# Changing a minibinder against a Peptidase M15C domain-containing protein

The target is a Peptidase M15C domain-containing protein from Campylobacterota.

Target sequence: MIKPLFIFFFIFTSIVNANPFKISPITKQIQKRMLDGNSFKKGCPIPLKDLRYLSIKHLGFDGKDKIGELIVHKNIAENTLKIFDELYTIKYPIYKMKLVSDYKADDWVSIEDNNTSAFNCRAITGKKNKWSKHAYGKAIDINPIENPYISKKGHISHKNSLKYRTRKHKIKTLKDKAVLLKNDKAVKIFENYGWKWGGDWITIKDYQHFEYKIKGI

Starting binder: SEDLTALAAAMFNAPPAIKAALLQSPEYKERMKRLLRNASRRPGGDRALFYLHQLEDEEDEMRRSGDSSDPRAAMSPDELRQYRAFEEALRRQ

Here is the predicted structure of the unmutated complex.
């Protein structure tokens, strides 16, 4: 009877307690995932040494605790963890949070899976020498199905997002709380930490999108 | 096809100079648009439609910018090889 209860108890408590809100450098293992999944490539504007891998505890749509992954710029890694700690405290639900490299950096596939994501080394639309804020590790997309991008022409690309063109809370469910509205606590949390929300944009609306705006970082 | 939409996804994640050079090539751009449009009309075509709309947004922004400079002029040999690999991959579609 040597340690069967100890092993069982230690395994459960270590998993739950060991992983929330961790910052690490980009390891060789994470680098391999990023390269194989095309989220990082030669010529990206930020070197791997200036990026950080985050392990983040979040509430799922099923009401259970999940561990998610993000990659962000080192200068906002602590800022980002504080945001997600506060989102967890107010019970803001996140469906899933995986590196975009797990989707081969295919935006359509990542969005269809309702993936919350950050770093992706890609160009900004229509510019020859400019990178997306995601390529600087300074942008995060949250629950993209509930928070669609709406183009200048009014297009929503994912069928499951069409019902979210109307921006309001309908029923007080966890999934309904994932909808981001201008004065929601979740949006205010990002703004209090120096982020701007794509839902405030005029010509297009990018309701999932937050980008860090403090100069010098 | 999934090969076509994967190629489109890869193009949108290419370095800015390569993406810009591909979208400034009328032959590449119009062929990609035609193939994506055809794929978007078939069952399961929502992914192709997504990339068709993204391509159209790129066109509108490039036209609005008015920048006609040739991005290939500043490419390294490796970048030119990647650019030509995109061209060849689309021809096979």
């Amino acid at each position: 009877m040597i340690k069967p209860l100890f092993i069982f108890f230690f395994i459960f408590t270590s998993i739950v307690n060991a992983n929330p809100f961790k910052i690490s450098p980009i390891t060789k293992q994470i680098q391999k995932r990023m390269l194989d999944g095309n989220s990082f490539k030669k010529g990206c504007p930020i070197p791997l040494k200036d990026l950080r891998y985050l392990s983040i505890k979040h509430l799922g749509f099923d009401g259970k605790d999940k561990i998610g992954e993000l990659i962000v710029h080192k200068n906002i890694a602590e800022n980002t963890l504080k945001i997600f700690d506060e989102l967890y405290t107010i019970k803001y639900p996140i469906y899933k949070m995986k590196l975009v490299s797990d989707y081969k950096a295919d935006d359509w596939v990542s969005i269809e899976d309702n993936n919350t994501s950050a770093f992706n080394c890609r160009a900004i639309t229509g510019k020859k020498n400019k990178w997306s804020k995601h390529a600087y590790g300074k942008a995060i997309d949250i629950n993209p199905i509930e928070n669609p991008y709406i183009s200048k022409k009014g297009h929503i690309s994912h069928k499951n997002s069409l019902k979210y063109r109307t921006r309001k809370h309908k029923i007080k469910t966890l999934k309904d709380k994932a909808v981001l509205l201008k004065n929601d606590k979740a949006v205010k949390i990002f703004e209090n930490y120096g982020w701007k929300w794509g839902g405030d944009w005029i010509t297009i609306k990018d309701y999932q999108h937050f980008e860090y705006k403090i100069k010098g970082i | 096809s999934e090969d076509l939409t994967a190629l489109a996804a890869a193009m949108f994640n290419a370095p800015p100079a390569i993406k810009a050079a591909l979208l400034q090539s009328p032959e590449y751009k119009e062929r990609m648009k035609r193939l994506l449009r055809n794929a978007s009309r078939r069952p399961g075509g929502d992914r192709a439609l997504f990339y068709l709309h993204q391509l159209e947004d790129e066109e509108d922004e490039m036209r609005r910018s008015g920048d006609s400079s040739d991005p290939r002029a500043a490419m390294s040999p490796d970048e030119l090889r990647q650019y030509r690999a995109f061209e060849e991959a689309l021809r096979r579609q």

All structures and binding effects here are computed predictions, not measurements.

## Design 1

Does p.Ile18Ala affect how the starting binder binds the target?

Prediction: It seems to, and binding weakens greatly. Neither side chain at this helix 2 position steadily touches the target, yet binder contacts with target Ile124, Gly126 and Lys128 disappear. Isoleucine may support the binder's own fold. The starting binder remains the current lead.

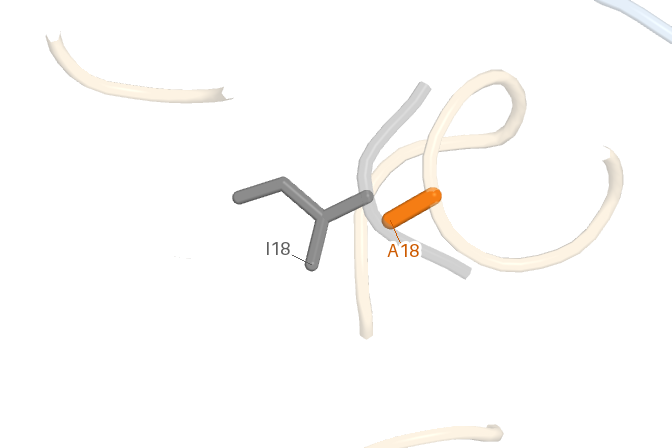
Close-up of p.Ile18Ala, with the old side chain gray and the new one orange; target residues, blue elsewhere, are too distant to appear. The close-ups each come from a single predicted structure, whose polar contacts are dashed; the text counts only contacts that most of the models share.

## Design 2

Is p.Glu58Thr with p.Asp78Tyr an upgrade over the current lead?

Prediction: No, it's a sideways move, and neither change is kept. Binder Thr58 still touches target Thr125 but loses the hydrogen bond to Gly126's backbone. In helix 5, Tyr78 replaces a salt bridge to target Lys42 with packing.

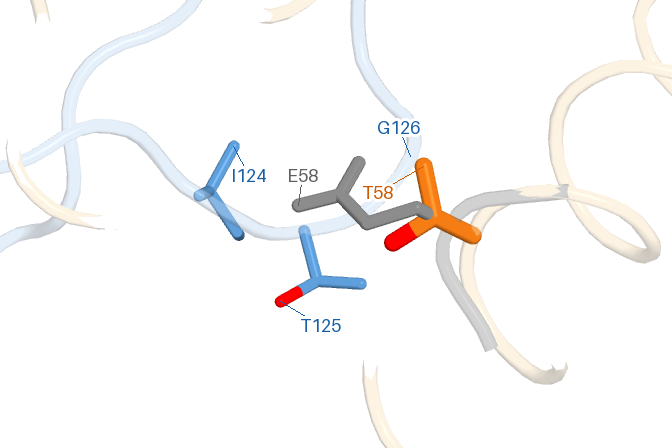
The change p.Glu58Thr beside target Ile124, Thr125 and Gly126.

## Design 3

Weaker or stronger: the binder with p.Ala9Thr and p.Asn13Gln?

Prediction: Much weaker. In helix 1, Thr9 still rests against target Asp106, while the longer Gln13 trades a hydrogen bond to target Asn120 for bonds to Asn38 and Lys104's backbone. Binder Tyr51 stops packing against target Trp108, which may outweigh the new bonds.

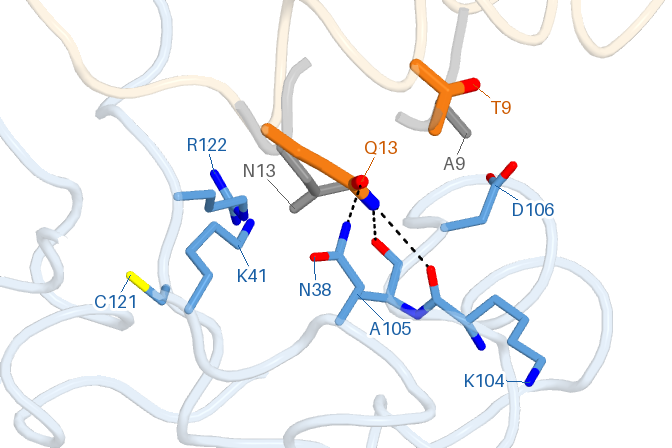
The changes p.Ala9Thr and p.Asn13Gln near target Asn38, Lys41, Lys104 and Asp106.

## Design 4

Can you tell whether p.Lys19Phe with p.Phe50Glu affects binding?

Prediction: Binding appears to weaken sharply, and no reliable bound structure emerges. Phenylalanine cannot reproduce binder Lys19's hydrogen bond to the backbone of target Ile124, and Glu50 would bring negative charge beside target Asp107. Either could be responsible.

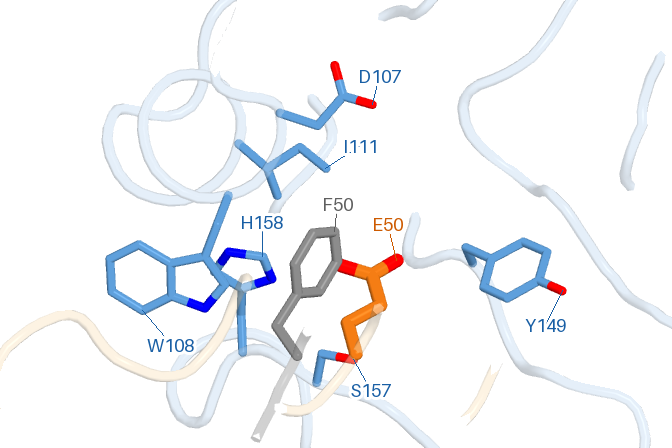
The change p.Phe50Glu, laid onto the earlier pose, near target Asp107, Trp108, Ser157 and His158.

## Design 5

Is p.Glu58Lys an upgrade for binding?

Prediction: No, it's a large downgrade, with the binder's placement uncertain. In helix 4, Glu58 hydrogen-bonds to the backbone of target Gly126. Design 2 tolerates losing that bond, so the likelier problem is a long, positive side chain near the target's lysine-rich loop.

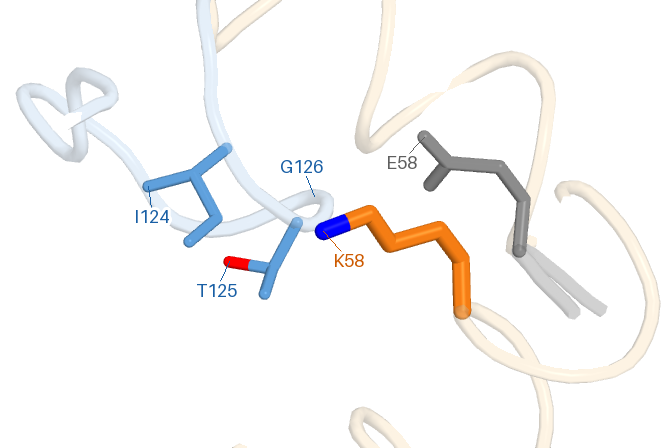
The change p.Glu58Lys beside target Ile124, Thr125 and Gly126.

## Design 6

Weaker or stronger: the binder with p.Phe12Glu and p.Glu61Gln?

Prediction: Weaker. Binder position 12 only grazes the target either way, and Gln61 loosens the contact with target Gly126. Hydrogen bonds to the target backbone at Ile124 and Gly126 also vanish. Replacing an aromatic ring with a charge may unsettle helix 1.

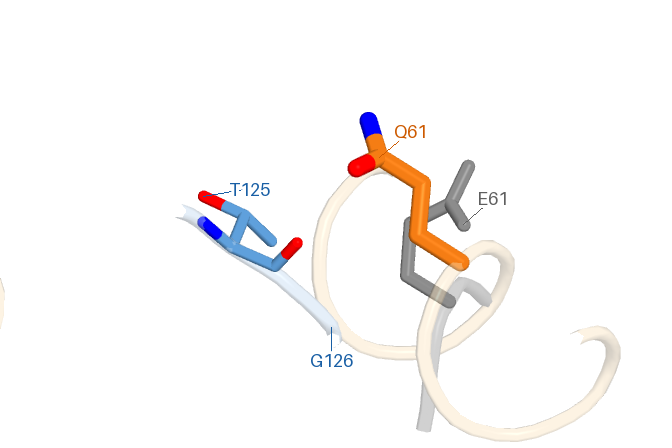
The change p.Glu61Gln near target Thr125 and Gly126.

## Design 7

Do p.Ala9Leu and p.Gln24Ala affect binding?

Prediction: They seem to weaken it. Binder Leu9 meets target Asp106 as alanine does, while Ala24 gives up a glancing contact with target Lys128. Binder Lys19's backbone bond and Tyr51's packing against target Trp108 are lost, perhaps because leucine's bulk nudges the interface.

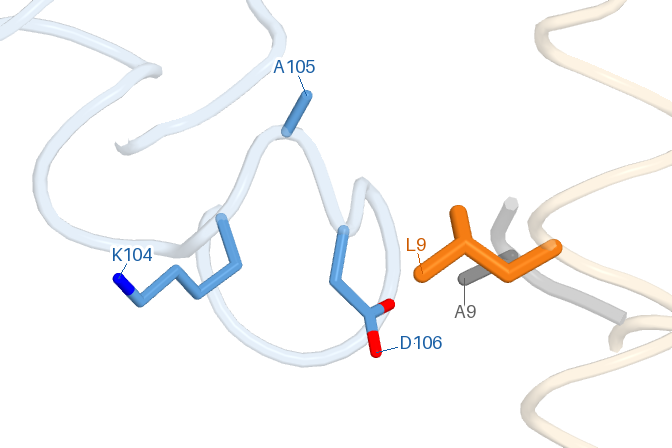
The change p.Ala9Leu beside target Lys104, Ala105 and Asp106.

## Design 8

Is p.Phe50Trp an upgrade over the current lead?

Prediction: No, it's a downgrade. In helix 4, Phe50 nestles among target Asp107, Trp108, Ser157 and His158. Tryptophan loses the His158 contact, suggesting that the larger ring fits this site less well.

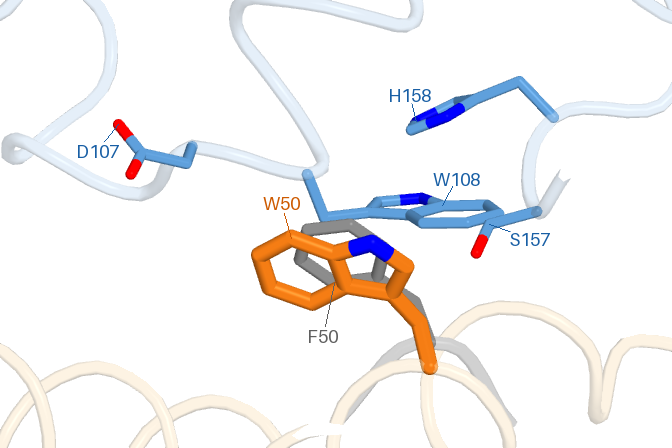
The change p.Phe50Trp among target Asp107, Trp108, Ser157 and His158.

## Design 9

Weaker or stronger: the binder with p.Phe50Leu and p.Met62Leu?

Prediction: Far weaker, with no dependable pose. Leucine may lack the flat surface that binder Phe50 offers target Trp108. However, binder Met62, which touches target Gly126, changes too, so the cause is unresolved.

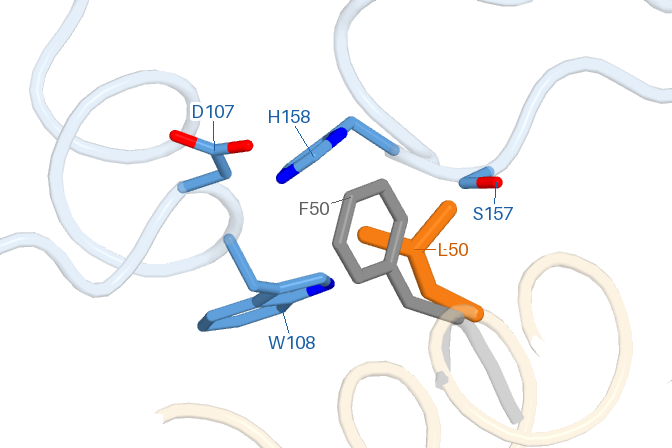
The change p.Phe50Leu, laid onto the earlier pose, among target Asp107, Trp108, Ser157 and His158.

## Design 10

Does p.Lys19Trp with p.Asp78Gln alter binding?

Prediction: It seems to weaken it severely, leaving the binder without a clear placement. Bulky Trp19 may crowd the target backbone around Ile124, and neutral Gln78 cannot keep the salt bridge to target Lys42.

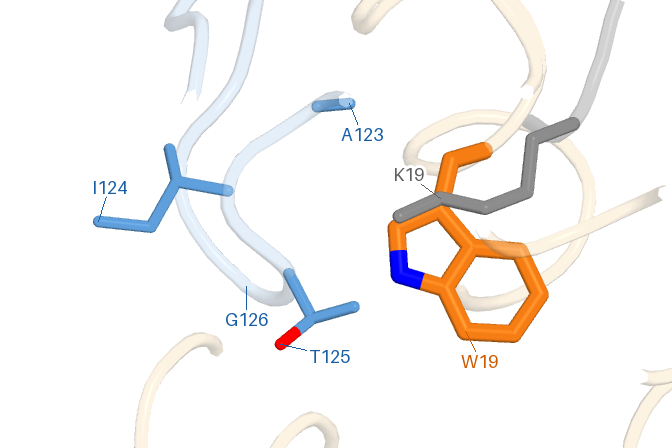
The change p.Lys19Trp beside target Ala123 through Gly126.

## Design 11

Is p.Gln24Ala with p.Met32Tyr an upgrade?

Prediction: No, it's a downgrade. Neither new residue, in helices 2 and 3, steadily touches the target, but the binder shifts. It gains contacts with target Ile111 and Tyr149 while losing others with Lys41 and Asn129, so the effect looks indirect.

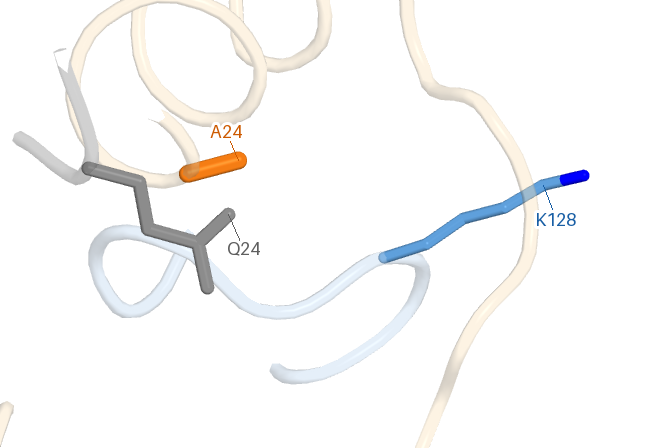
The change p.Gln24Ala near target Lys128.

## Design 12

Weaker or stronger: the binder with p.Lys19Glu and p.Tyr51Met?

Prediction: Much weaker, and the complex cannot be modelled reliably. Glutamate reverses binder Lys19's charge and removes a hydrogen-bond donor. Methionine lacks the ring and hydroxyl with which binder Tyr51 engages target Asp106, Asp107 and Trp108. Both losses could matter.

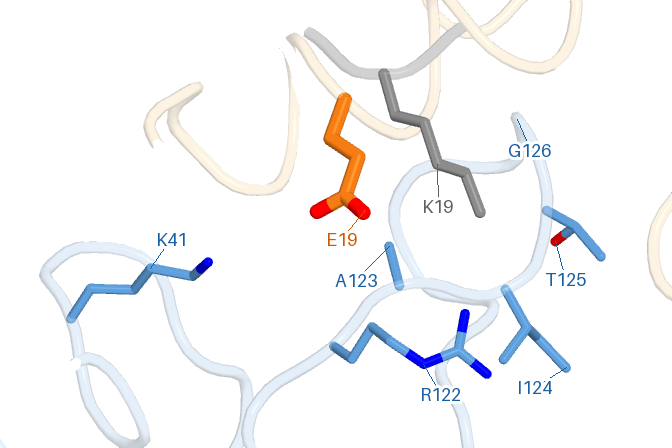
The change p.Lys19Glu near target Lys41 and Arg122 through Gly126.

## Design 13

Can you tell whether p.Gln54Arg affects binding?

Prediction: It seems to, and binding improves. In helix 4, Gln54 has no steady partner, whereas the longer, positive arginine forms a salt bridge with target Asp107. As this is the only change, that bridge probably explains the gain. This design becomes the current lead.

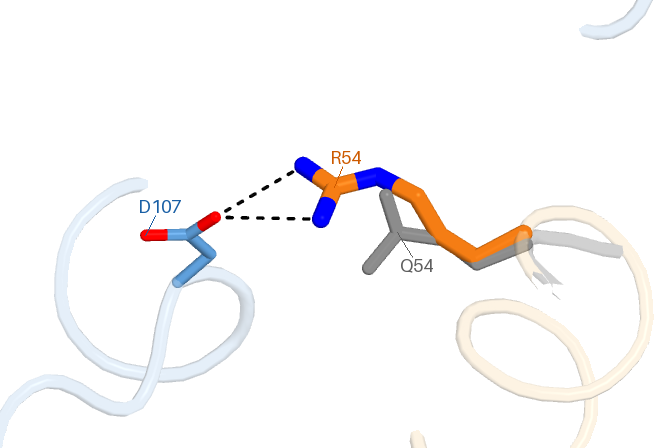
The change p.Gln54Arg beside target Asp107.

## Design 14

Is p.Arg47Gln with p.Leu49Gln an upgrade over the current lead?

Prediction: Yes, it's an upgrade, and both helix 4 changes carry forward. Binder Gln47 exchanges a salt bridge with target Asp106 for a hydrogen bond and stays against Trp108. Position 49 has no steady target contact before or after. The contacts do not explain the gain.

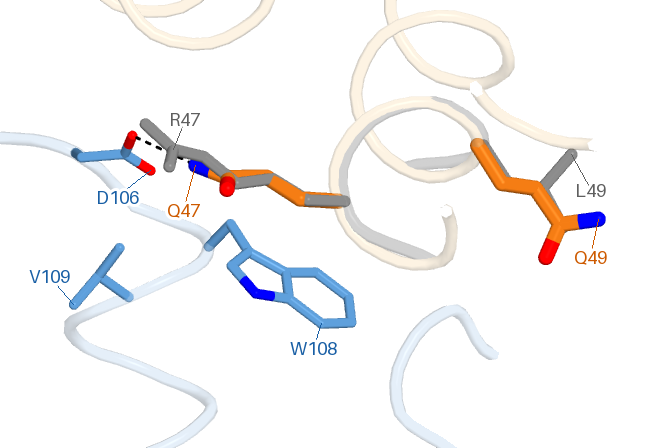
The changes p.Arg47Gln and p.Leu49Gln with target Asp106, Trp108 and Val109.

## Design 15

Weaker or stronger: the binder with p.Lys19Gln and p.Gln47Met?

Prediction: Far weaker. Binder Gln19 touches target Thr125 instead of bonding to Ile124's backbone. Binder Met47 stays against target Trp108 but loses the bond to Asp106. Packing apparently substitutes poorly for these polar contacts.

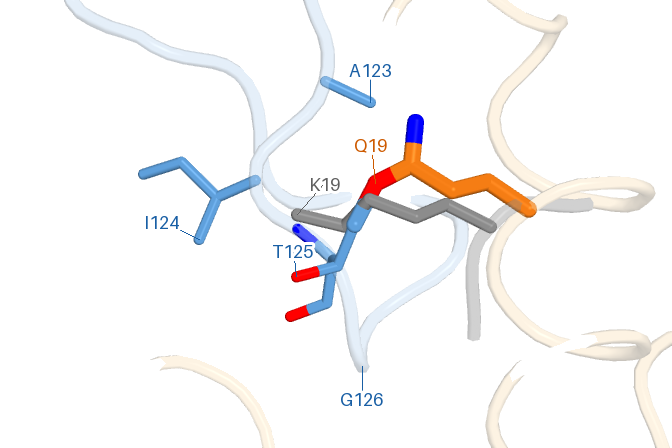
The change p.Lys19Gln beside target Ala123 through Gly126.

## Design 16

Do p.Asn13Asp and p.Ala20Leu affect binding?

Prediction: They seem to weaken it greatly. Binder Asp13 gains a salt bridge to target Lys41 but loses the hydrogen bond to Ala105's backbone. Binder Leu20 still touches target Lys128, and its bulk may explain why that lysine loses bonds to binder Asp67 and Ser69.

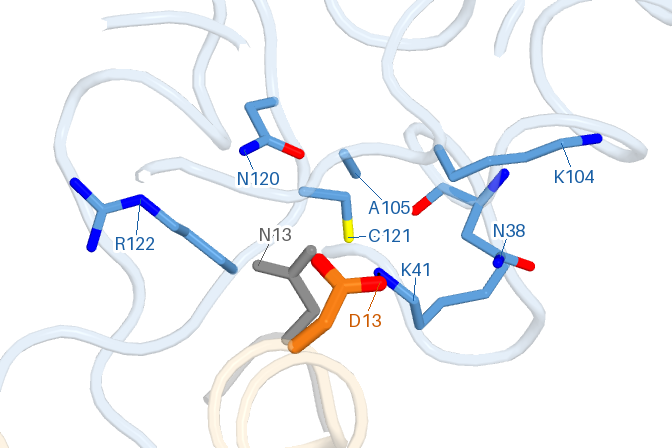
The change p.Asn13Asp near target Lys41, Ala105 and Asn120.

## Design 17

Is p.Pro15Asn with p.Asp57Glu an upgrade?

Prediction: Yes, and it becomes the current lead. In a binder loop, Asn15 keeps the contact with target Trp131 but leaves Lys41. In helix 4, Glu57 hydrogen-bonds to and lies against target Tyr149, which aspartate only brushes. The extra reach plausibly helps, though neither change is tested alone.

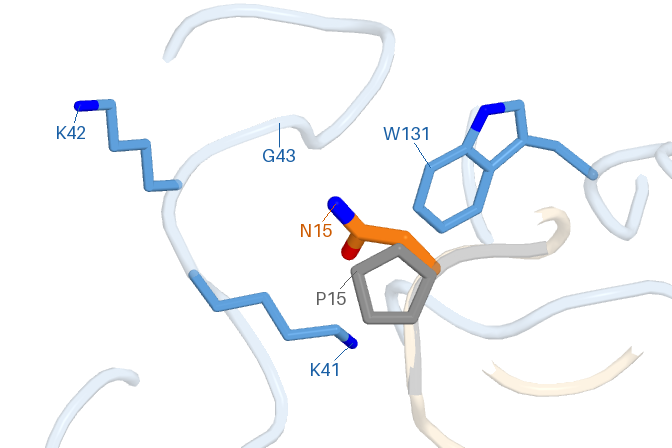
The change p.Pro15Asn near target Lys41, Lys42, Gly43 and Trp131.

## Design 18

Weaker or stronger: the binder with p.Asn15Ile and p.Lys19Arg?

Prediction: Weaker, so neither change is kept. Binder Ile15 regains contact with target Lys41, while Arg19 bonds to the backbone of target Ala123 instead of Ile124. Packing against target Tyr149 and Lys128 also slips. Positive charge alone may not suffice at position 19.

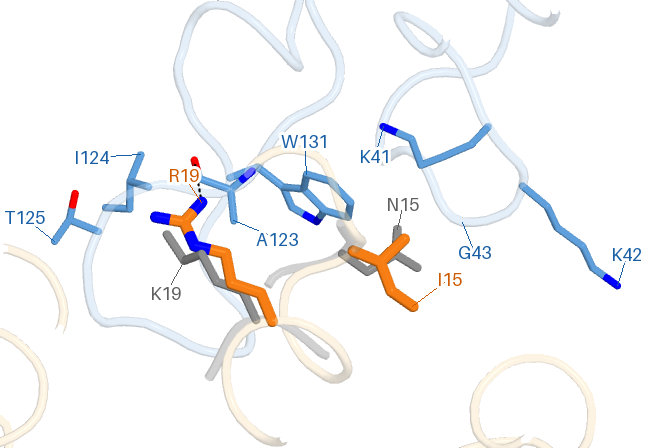
The changes p.Asn15Ile and p.Lys19Arg near target Lys41, Ala123, Ile124 and Trp131.

## What this target wants

Design 17 is the best overall, predicted to bind far better than the start. It carries p.Pro15Asn, p.Arg47Gln, p.Leu49Gln, p.Gln54Arg and p.Asp57Glu.

Final binder: SEDLTALAAAMFNANPAIKAALLQSPEYKERMKRLLRNASRRPGGDQAQFYLHRLEEEEDEMRRSGDSSDPRAAMSPDELRQYRAFEEALRRQ

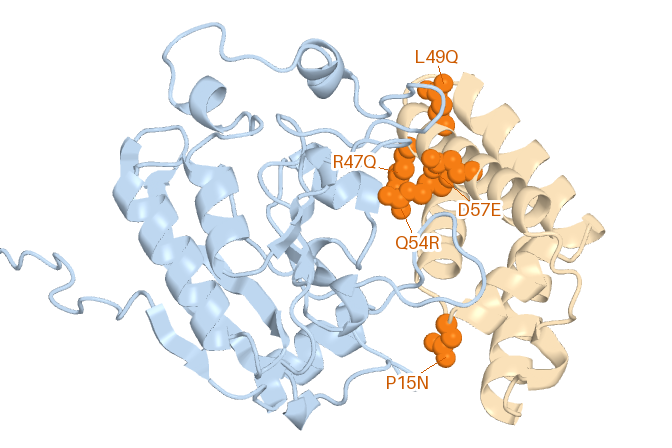
The final complex, with the target pale blue, the binder pale orange and side chains that differ from the start as orange spheres.

The predictions favor an interface built on binder helix 4. Aromatic Phe50 and Tyr51 lie against target Trp108, polar Gln47 bonds to target Asp106, positive Arg54 pairs with target Asp107, and Glu57 reaches target Tyr149. Elsewhere, they favor binder Asn13 and Lys19, which hydrogen-bond to the target backbone, although these residues and Tyr51 are only ever replaced alongside another change.

They disfavor a larger ring at binder position 50, lysine at 58, and trimming hydrophobic Ile18, which appears to matter even without a steady target contact.